Engineer: The target is a MORN repeat protein from Paramecium primaurelia.

Target sequence: MGNCTTENLQQYENVEFTEGDTYEGEMENGFAEGWGIYTRKNGDQYIGWWHNGFQHGIGKEIFADKTEYEGTFVEGKKHGKGKITFPNGSSYEGHFQKDSFSGEGVYIYPNGMKLIVWQVDQQQKRRQCIDCI

Starting nanobody, numbered sequentially along the chain: EVQLQASGGGFVQPGGSLRLSCAASGATSGSYLIGWFRQAPGKEREFVSAIGFFIGEQHYYADSVKGRFTISRDNSKNTVYLQMNSLRAEDTATYYCAWAGRNESGRIRIYWGQGTQVTVSS

The two are predicted to dock like this:
Amino acid sequence: MGNCTTENLQQYENVEFTEGDTYEGEMENGFAEGWGIYTRKNGDQYIGWWHNGFQHGIGKEIFADKTEYEGTFVEGKKHGKGKITFPNGSSYEGHFQKDSFSGEGVYIYPNGMKLIVWQVDQQQKRRQCIDCI
Amino acid sequence: EVQLQASGGGFVQPGGSLRLSCAASGATSGSYLIGWFRQAPGKEREFVSAIGFFIGEQHYYADSVKGRFTISRDNSKNTVYLQMNSLRAEDTATYYCAWAGRNESGRIRIYWGQGTQVTVSS
Repeated sequence: MGNCTTENLQQYENVEFTEGDTYEGEMENGFAEGWGIYTRKNGDQYIGWWHNGFQHGIGKEIFADKTEYEGTFVEGKKHGKGKITFPNGSSYEGHFQKDSFSGEGVYIYPNGMKLIVWQVDQQQKRRQCIDCI
Repeated sequence: EVQLQASGGGFVQPGGSLRLSCAASGATSGSYLIGWFRQAPGKEREFVSAIGFFIGEQHYYADSVKGRFTISRDNSKNTVYLQMNSLRAEDTATYYCAWAGRNESGRIRIYWGQGTQVTVSS
């Protein structure tokens, strides 16, 4: 029976892991909890909210290949409203579920053309050309 | 580098109001989050409120302060404000401003201001 001395103390920490990853932010019981920045050795970064060691809530990811995501996370996966921008200049702004585009959103191609996506779970799926206003 | 200067703390009776300010200077163009945390003696530092720059501007509040505190920002001065109304004894703490964003090296970092004391007592 471990000492549940975890008074659930949430402490601000600045940690360097043996693989070269770092974390700066709030921790509880040895896990990221609250606000923090995680930086991988390869340069990927996440800043935002954490729960039980997973990205959870609002955050931003910046990858070494310059892909960027801003939005909501649930248990480490993109979920809810967000925007992702790719290195080639394309982007998607809308809803995500488990790291995938979902529901309504706008995809912008590298040449600036836009695609409006309308998807509802129980209703018709609709697709419109944005430049067709 | 980003530097933060927090001010506006003080002594106030329950039910009163205070307005905290956090002035940011340095390379602040890459802001992702700016917010307020607080820490009472013998307690953990806890989140209070933040502005996020996710798909426009989003305002976040801890449940304990919703409806009483309002966060705002004045871009022309690089200043963030926390309007604290209906203050209670439990709001007594040192309040810290935090800014997170890209520094000149392109890496995301958190910068903290010095705390400002808020004391709510009869």

Analyst: However plausible, the structures and binding effects described here are all predictions, not measurements.

Engineer: In the binder's CDR2 loop, Ile55 rests on target Gly82, and in CDR3, Ile110 lies against target Ile37. Is binding impaired by Ile55Arg + Ile110Tyr?

Analyst: Yes, it is predicted to be severely impaired. No reliable binding arrangement emerges, so the new contacts are unknown. Arginine may be unwelcome near the positive charges of target Lys81 and Lys83, but the two changes can't be separated.

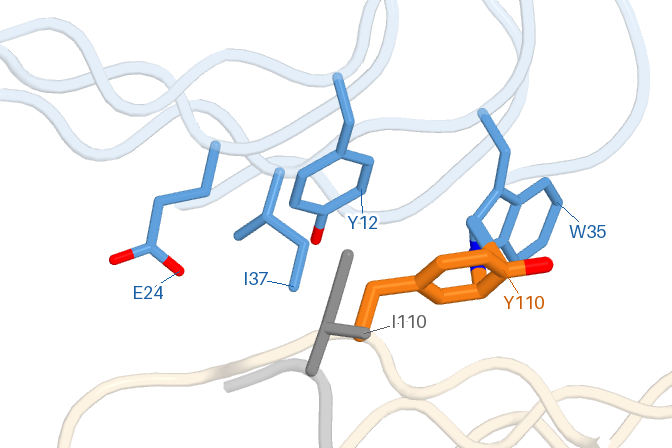
Binder change Ile110Tyr, with the old side chain gray, the new one orange, and target Tyr12, Glu24, Trp35 and Ile37 blue. Throughout, dashed lines are the polar contacts of just the one model drawn; the text counts only contacts that most of the models share.

Engineer: Binder Phe54 touches target Ile58 and Glu70. Binder Ile108 sits among target Ile37, Gln45, Ile47 and Ile62, with a backbone hydrogen bond to Gln45, and Ile110 also meets that Ile37. Does Phe54Trp + Ile108Leu + Ile110Lys make a worse binder than the start?

Analyst: Yes, it is expected to bind worse, and its placement is uncertain. Putting a charged lysine against the nonpolar target Ile37 could be costly, though either of the reshaped side chains might also fit poorly.

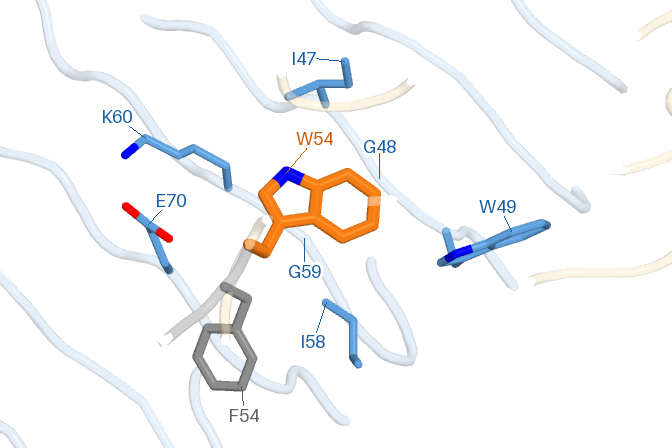
Binder change Phe54Trp, with target residues including Ile58, Lys60 and Glu70.

Engineer: Briefly, what does Ile108Thr alone do to binding, in that cluster of target isoleucines?

Analyst: It greatly impairs predicted binding, leaving no dependable picture of the complex. Threonine branches like isoleucine but carries a hydroxyl, which probably pays a price for leaving water to enter such oily surroundings.

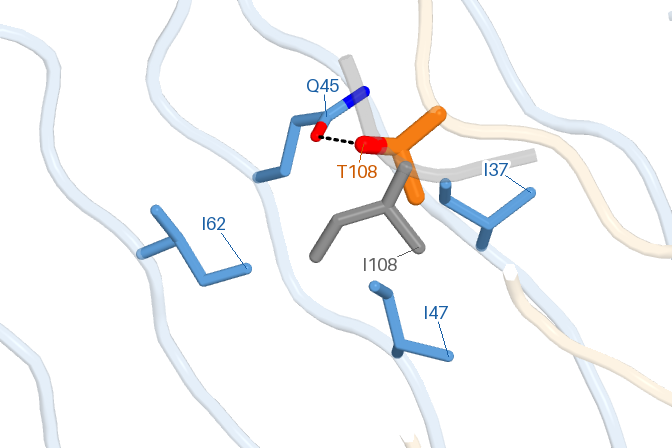
Binder change Ile108Thr, with target Ile37, Gln45, Ile47 and Ile62.

Engineer: Tyr32 in the binder's CDR1 lies across target Ile47, Lys60 and Ile62, and binder Ala100 also touches that Ile47. Is binding impaired by Tyr32Pro + Ala100Lys?

Analyst: Yes, heavily, according to the prediction, and the contacts can't be assigned. Proline removes the aromatic ring and constrains the backbone, while lysine brings bulk and charge to a nonpolar contact. Either could be responsible.

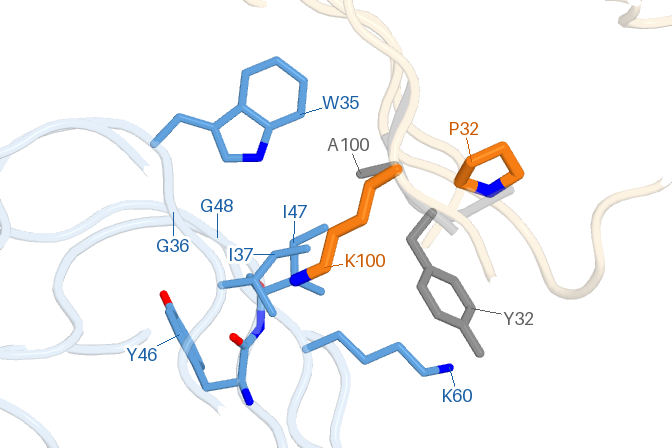
Binder changes Tyr32Pro + Ala100Lys, overlaid on the earlier design's pose, with target Trp35, Ile37, Ile47 and Lys60.

Engineer: Binder Ala50 has no lasting contact with the target, and Ile55 touches target Gly82. Is the nanobody a worse binder after Ala50Arg + Ile55Lys?

Analyst: Yes, it is computed to bind far worse, with no clear position on the target. Lysine at 55 may be repelled by the nearby target lysines, or a long arginine may not fit where alanine was.

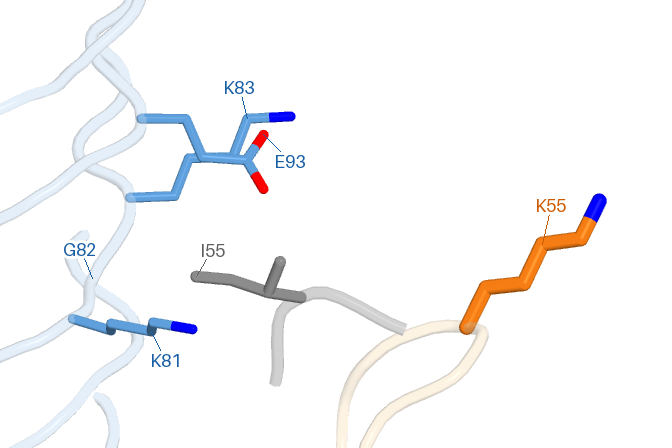
Binder change Ile55Lys, overlaid on the earlier design's pose, with target Lys81, Gly82, Lys83 and Glu93.

Engineer: Take binder Tyr32 again, on target Ile47, Lys60 and Ile62, and Ile55, on target Gly82. In short, how does Tyr32Asn + Ile55Leu affect binding?

Analyst: Predicted binding is about the same, so the start remains the best design so far. Asn32 makes no persistent contact. Leu55 keeps target Gly82 and adds both packing and a backbone hydrogen bond with target Glu70. Binder Ser31 also hydrogen-bonds to that glutamate, and Ile110 reaches target Trp35. Gains around 55 may be offsetting a loss at 32.

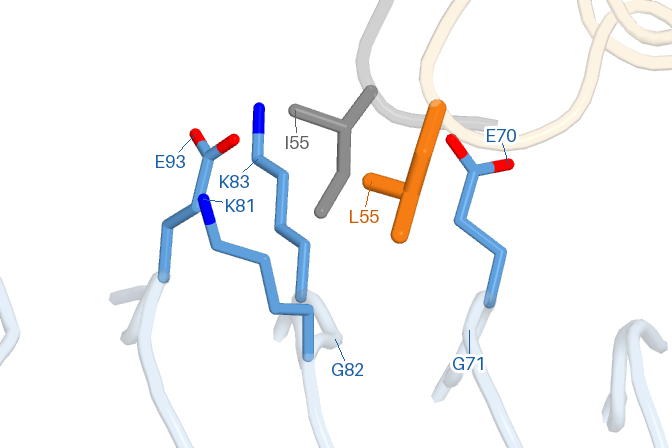
Binder change Ile55Leu, with target residues including Glu70, Gly71, Lys81 and Gly82.

Engineer: Back at binder Ile108, among target Ile37, Gln45, Ile47 and Ile62, is binding impaired by Ile108Met?

Analyst: Yes, the modelled loss is large, and the complex is too uncertain to read. Methionine is nonpolar too, so oiliness alone seems insufficient. Its longer, more flexible chain may not suit the space.

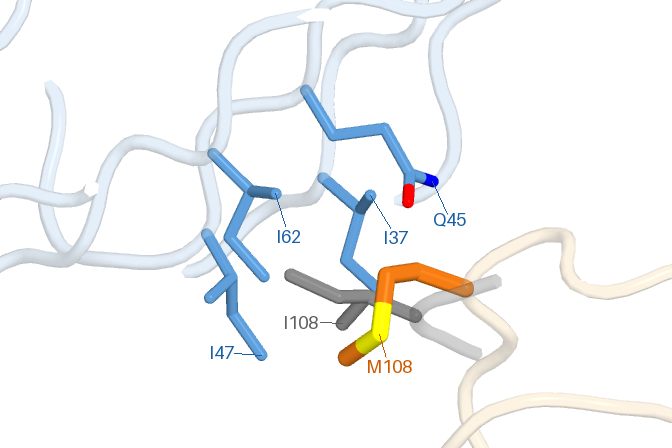
Binder change Ile108Met, overlaid on the earlier design's pose, with target Ile37, Gln45, Ile47 and Ile62.

Engineer: Does Ile108Trp, replacing the same isoleucine, give a worse binder than the best design so far?

Analyst: Yes, it is predicted to bind much worse. There is no trustworthy structure to inspect, but the large, rigid ring plausibly crowds the target isoleucines and could pull the binder's backbone away from target Gln45.

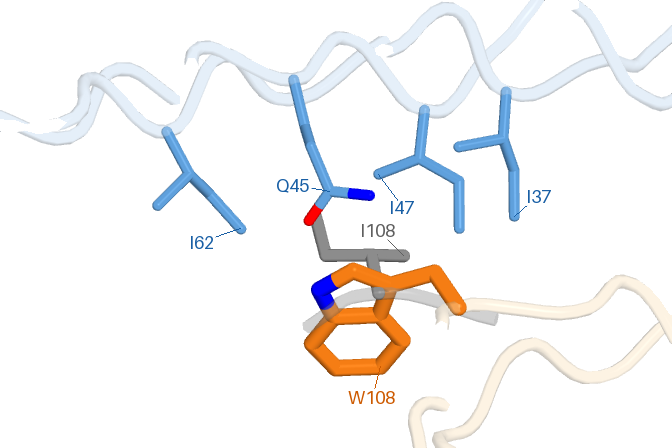
Binder change Ile108Trp, with target Ile37, Gln45, Ile47 and Ile62.

Engineer: Binder Leu33 nestles against target Trp35, Ile47 and Trp49, whereas binder Gly106 has no regular partner. Briefly, Leu33Ser + Gly106Arg and binding?

Analyst: A steep computed decline, with no settled docking. Small, polar serine would give up packing on a hydrophobic patch. Replacing glycine could also restrict the shape of CDR3, so the blame can't be assigned.

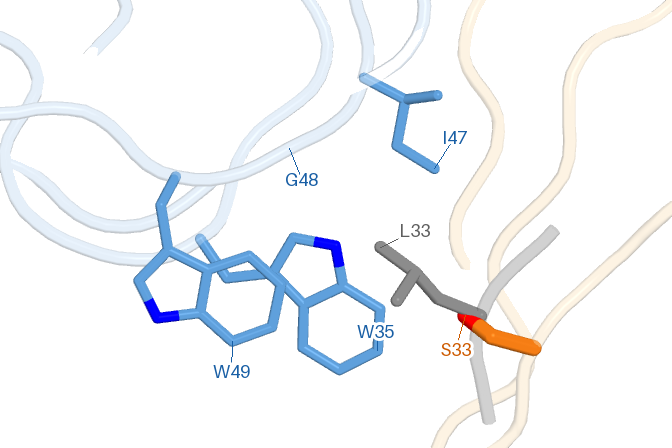
Binder change Leu33Ser, overlaid on the earlier design's pose, with target Trp35, Ile47, Gly48 and Trp49.

Engineer: Is binding impaired by Tyr32Gln alone, replacing the ring that covers target Ile47, Lys60 and Ile62?

Analyst: Yes, it is expected to be impaired, and where the glutamine sits is unclear. A polar amide is probably a poor partner for the isoleucines and the lysine's hydrocarbon stem, which agrees with asparagine losing those contacts earlier.

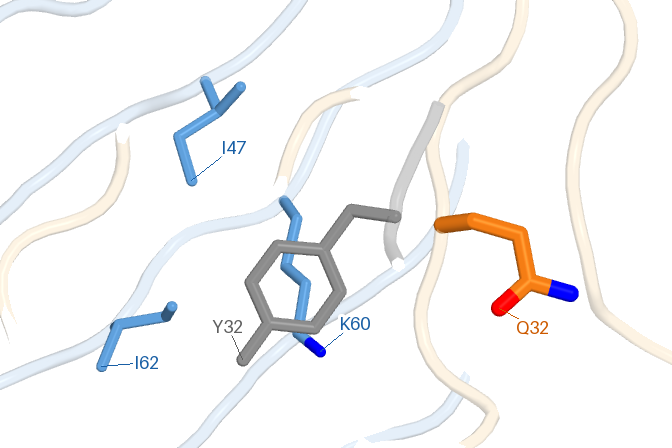
Binder change Tyr32Gln, with target Ile47, Lys60 and Ile62.

Engineer: The binder still has Leu33 on target Trp35, Ile47 and Trp49, Ile55 on target Gly82, and Ile108 in the isoleucine cluster. Is it a worse binder after Leu33Ile + Ile55Leu + Ile108Ala?

Analyst: No, it is predicted to bind better, and this mutant becomes the best design so far. Ile33 retains only target Trp35, and Ala108 keeps target Ile37 and the backbone bond to Gln45. Leu55 again adds packing and a backbone bond with target Glu70. Elsewhere, binder Ser31 bonds to that glutamate, Arg102 gains target Ile62, and Tyr32 loses target Lys60.

Alanine may be tolerated at 108 because it adds neither bulk nor polarity, but this mutant alone can't show which change brings the gain.

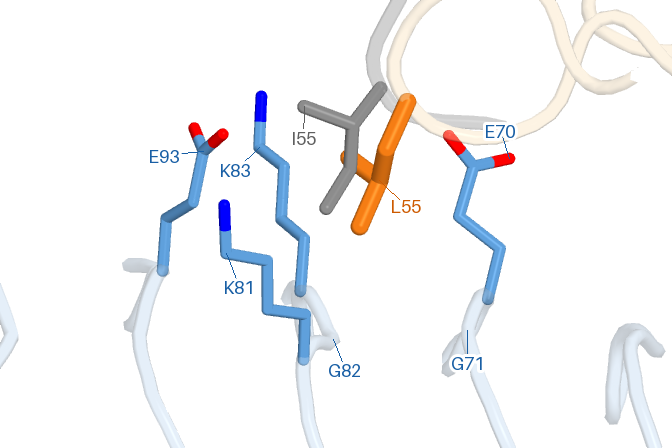
Binder change Ile55Leu, with target residues including Glu70, Lys81, Gly82 and Lys83.

Engineer: With those changes kept, binder Phe54 touches target Ile58, Gly59, Lys60 and Glu70, and Leu55 touches target Glu70 and Gly82. In brief, what does Phe54Gly + Leu55Arg do to binding?

Analyst: It sharply weakens modelled binding, and no credible arrangement remains. Glycine strips away the ring's broad packing, and arginine again puts positive charge near target Lys81 and Lys83. Every mutant with a positive residue at 55 fares badly, though each carries another change too.

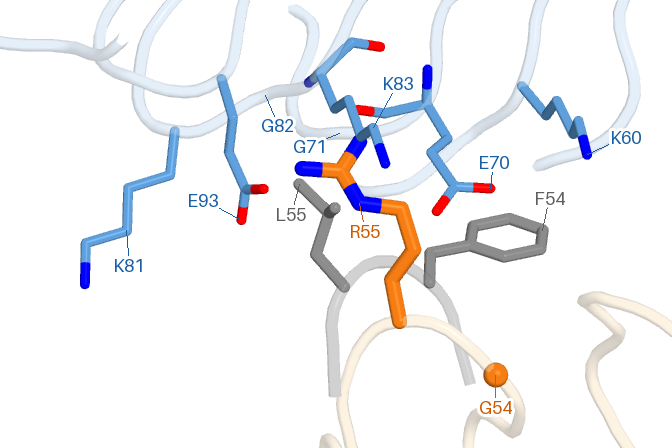
Binder changes Phe54Gly + Leu55Arg, overlaid on the earlier design's pose, with target Lys60, Glu70, Lys81 and Lys83.

Engineer: Leu55Ile restores the original residue in place of the leucine on target Glu70 and Gly82. Is binding impaired?

Analyst: Yes, the predicted impairment is large, and the binder can't be placed with any certainty. This isolates leucine as important in this design. Isoleucine branches closer to the backbone, which may hinder the hydrogen bond to target Glu70, a bond the starting design also lacks.

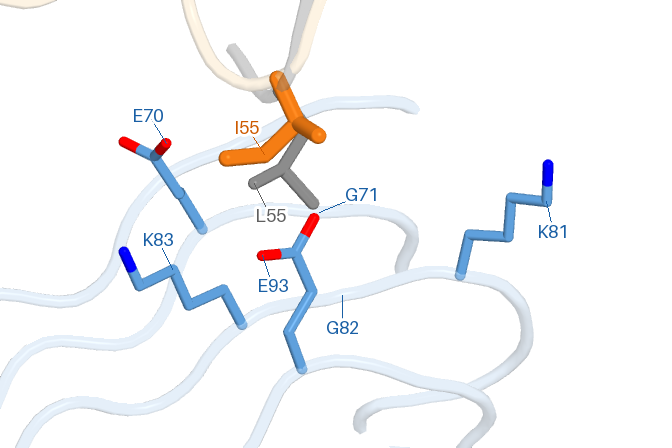
Binder change Leu55Ile, overlaid on the earlier design's pose, with target Glu70, Gly71, Lys81 and Gly82.

Engineer: Binder Gly35 only grazes target Trp35. Does Gly35Leu bind worse than the best design so far?

Analyst: Yes, far worse in the prediction, with its contacts unresolved. A light contact needn't mean spare room: leucine may collide with the target tryptophan or disturb the nanobody's own packing.

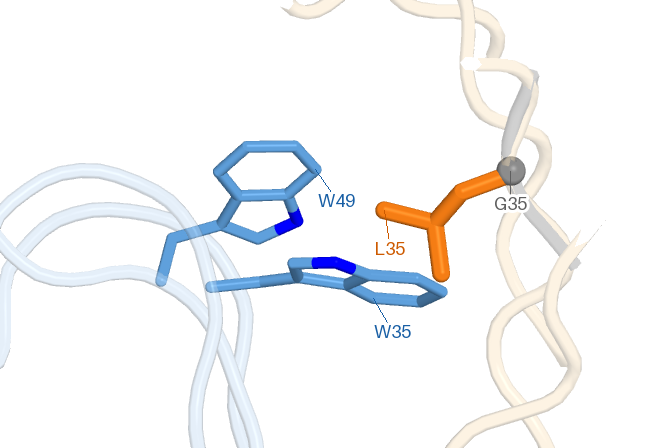
Binder change Gly35Leu, overlaid on the earlier design's pose, with target Trp35 and Trp49.

Engineer: Binder Ile110 leans on target Ile37. Briefly, Ile110Trp and binding?

Analyst: It improves predicted binding and is carried forward. Trp110 keeps target Ile37, spreads onto Glu24 and Trp35, and hydrogen-bonds to the Glu24 backbone. Its broad ring and NH donor, which isoleucine lacks, probably explain the gain.

Other contacts shift too. Binder Tyr32 settles onto target Ile47, Lys60 and Ile62, while binder Ser31, Phe37 and Leu55 let go of target Glu70, Trp35 and Gly82, respectively.

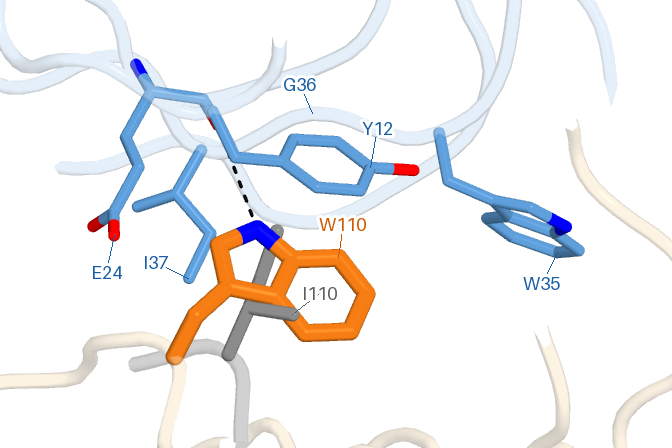
Binder change Ile110Trp, with target residues including Glu24, Trp35 and Ile37.

Engineer: So binder Tyr32 now covers target Ile47, Lys60 and Ile62, while binder Gly52 has no stable contact. Is binding impaired by Tyr32Leu + Gly52Ala?

Analyst: Not at all; it's predicted to be enhanced, and both changes stay. Leu32 holds target Ile47 and Lys60, and Ala52 meets target Trp35, which binder Phe54 leaves. Binder Leu55 regains target Gly82, and Arg102 picks up target Ile62. Leucine seems to preserve nonpolar packing, while alanine adds a methyl against the tryptophan, but their separate contributions are unknown.

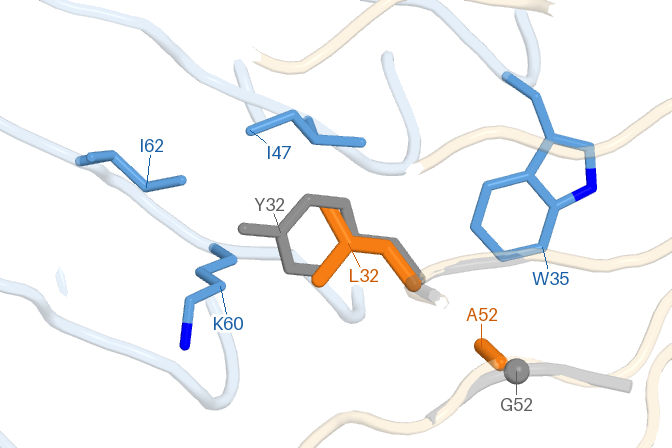
Binder changes Tyr32Leu + Gly52Ala, with target Trp35, Ile47, Lys60 and Ile62.

Engineer: Which design comes out best overall?

Analyst: That last mutant, which is predicted to bind far better than the start and has a well-defined modelled interface. It carries Tyr32Leu + Leu33Ile + Gly52Ala + Ile55Leu + Ile108Ala + Ile110Trp.

Final sequence: EVQLQASGGGFVQPGGSLRLSCAASGATSGSLIIGWFRQAPGKEREFVSAIAFFLGEQHYYADSVKGRFTISRDNSKNTVYLQMNSLRAEDTATYYCAWAGRNESGRARWYWGQGTQVTVSS

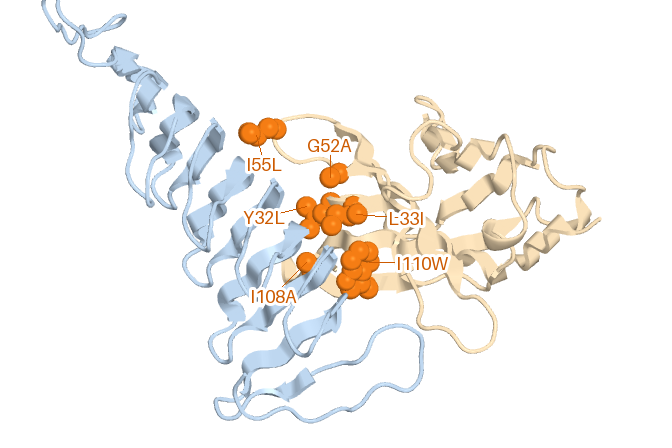
The whole final complex, with the target pale blue, the binder pale orange, and side chains that differ from the start as orange spheres.

Engineer: What does this target want from a binder?

Analyst: The predictions favor closely fitted nonpolar side chains across its strands. The clearest evidence is for leucine at binder position 55, against target Glu70 and Gly82, and tryptophan at 110, against target Glu24, Trp35 and Ile37.

With less direct support, they favor binder Leu32 and Phe54 over target Ile47 and Lys60, and binder Ile33, Ala50 and Ala52 around target Trp35. Alanine suffices at 108, keeping the backbone bond to target Gln45. Binder Arg102 supplies a salt bridge to target Glu68, and the framework aromatics Phe37, Phe47, Tyr60 and Trp112 extend the packing.

They disfavor glutamine at binder position 32, leucine at 35, a return to isoleucine at 55, and threonine, methionine or tryptophan at 108. Positive charges at 50, 55, 100, 106 or 110, proline at 32, and very small residues at 33 or 54 also look risky, although these appear only alongside other changes.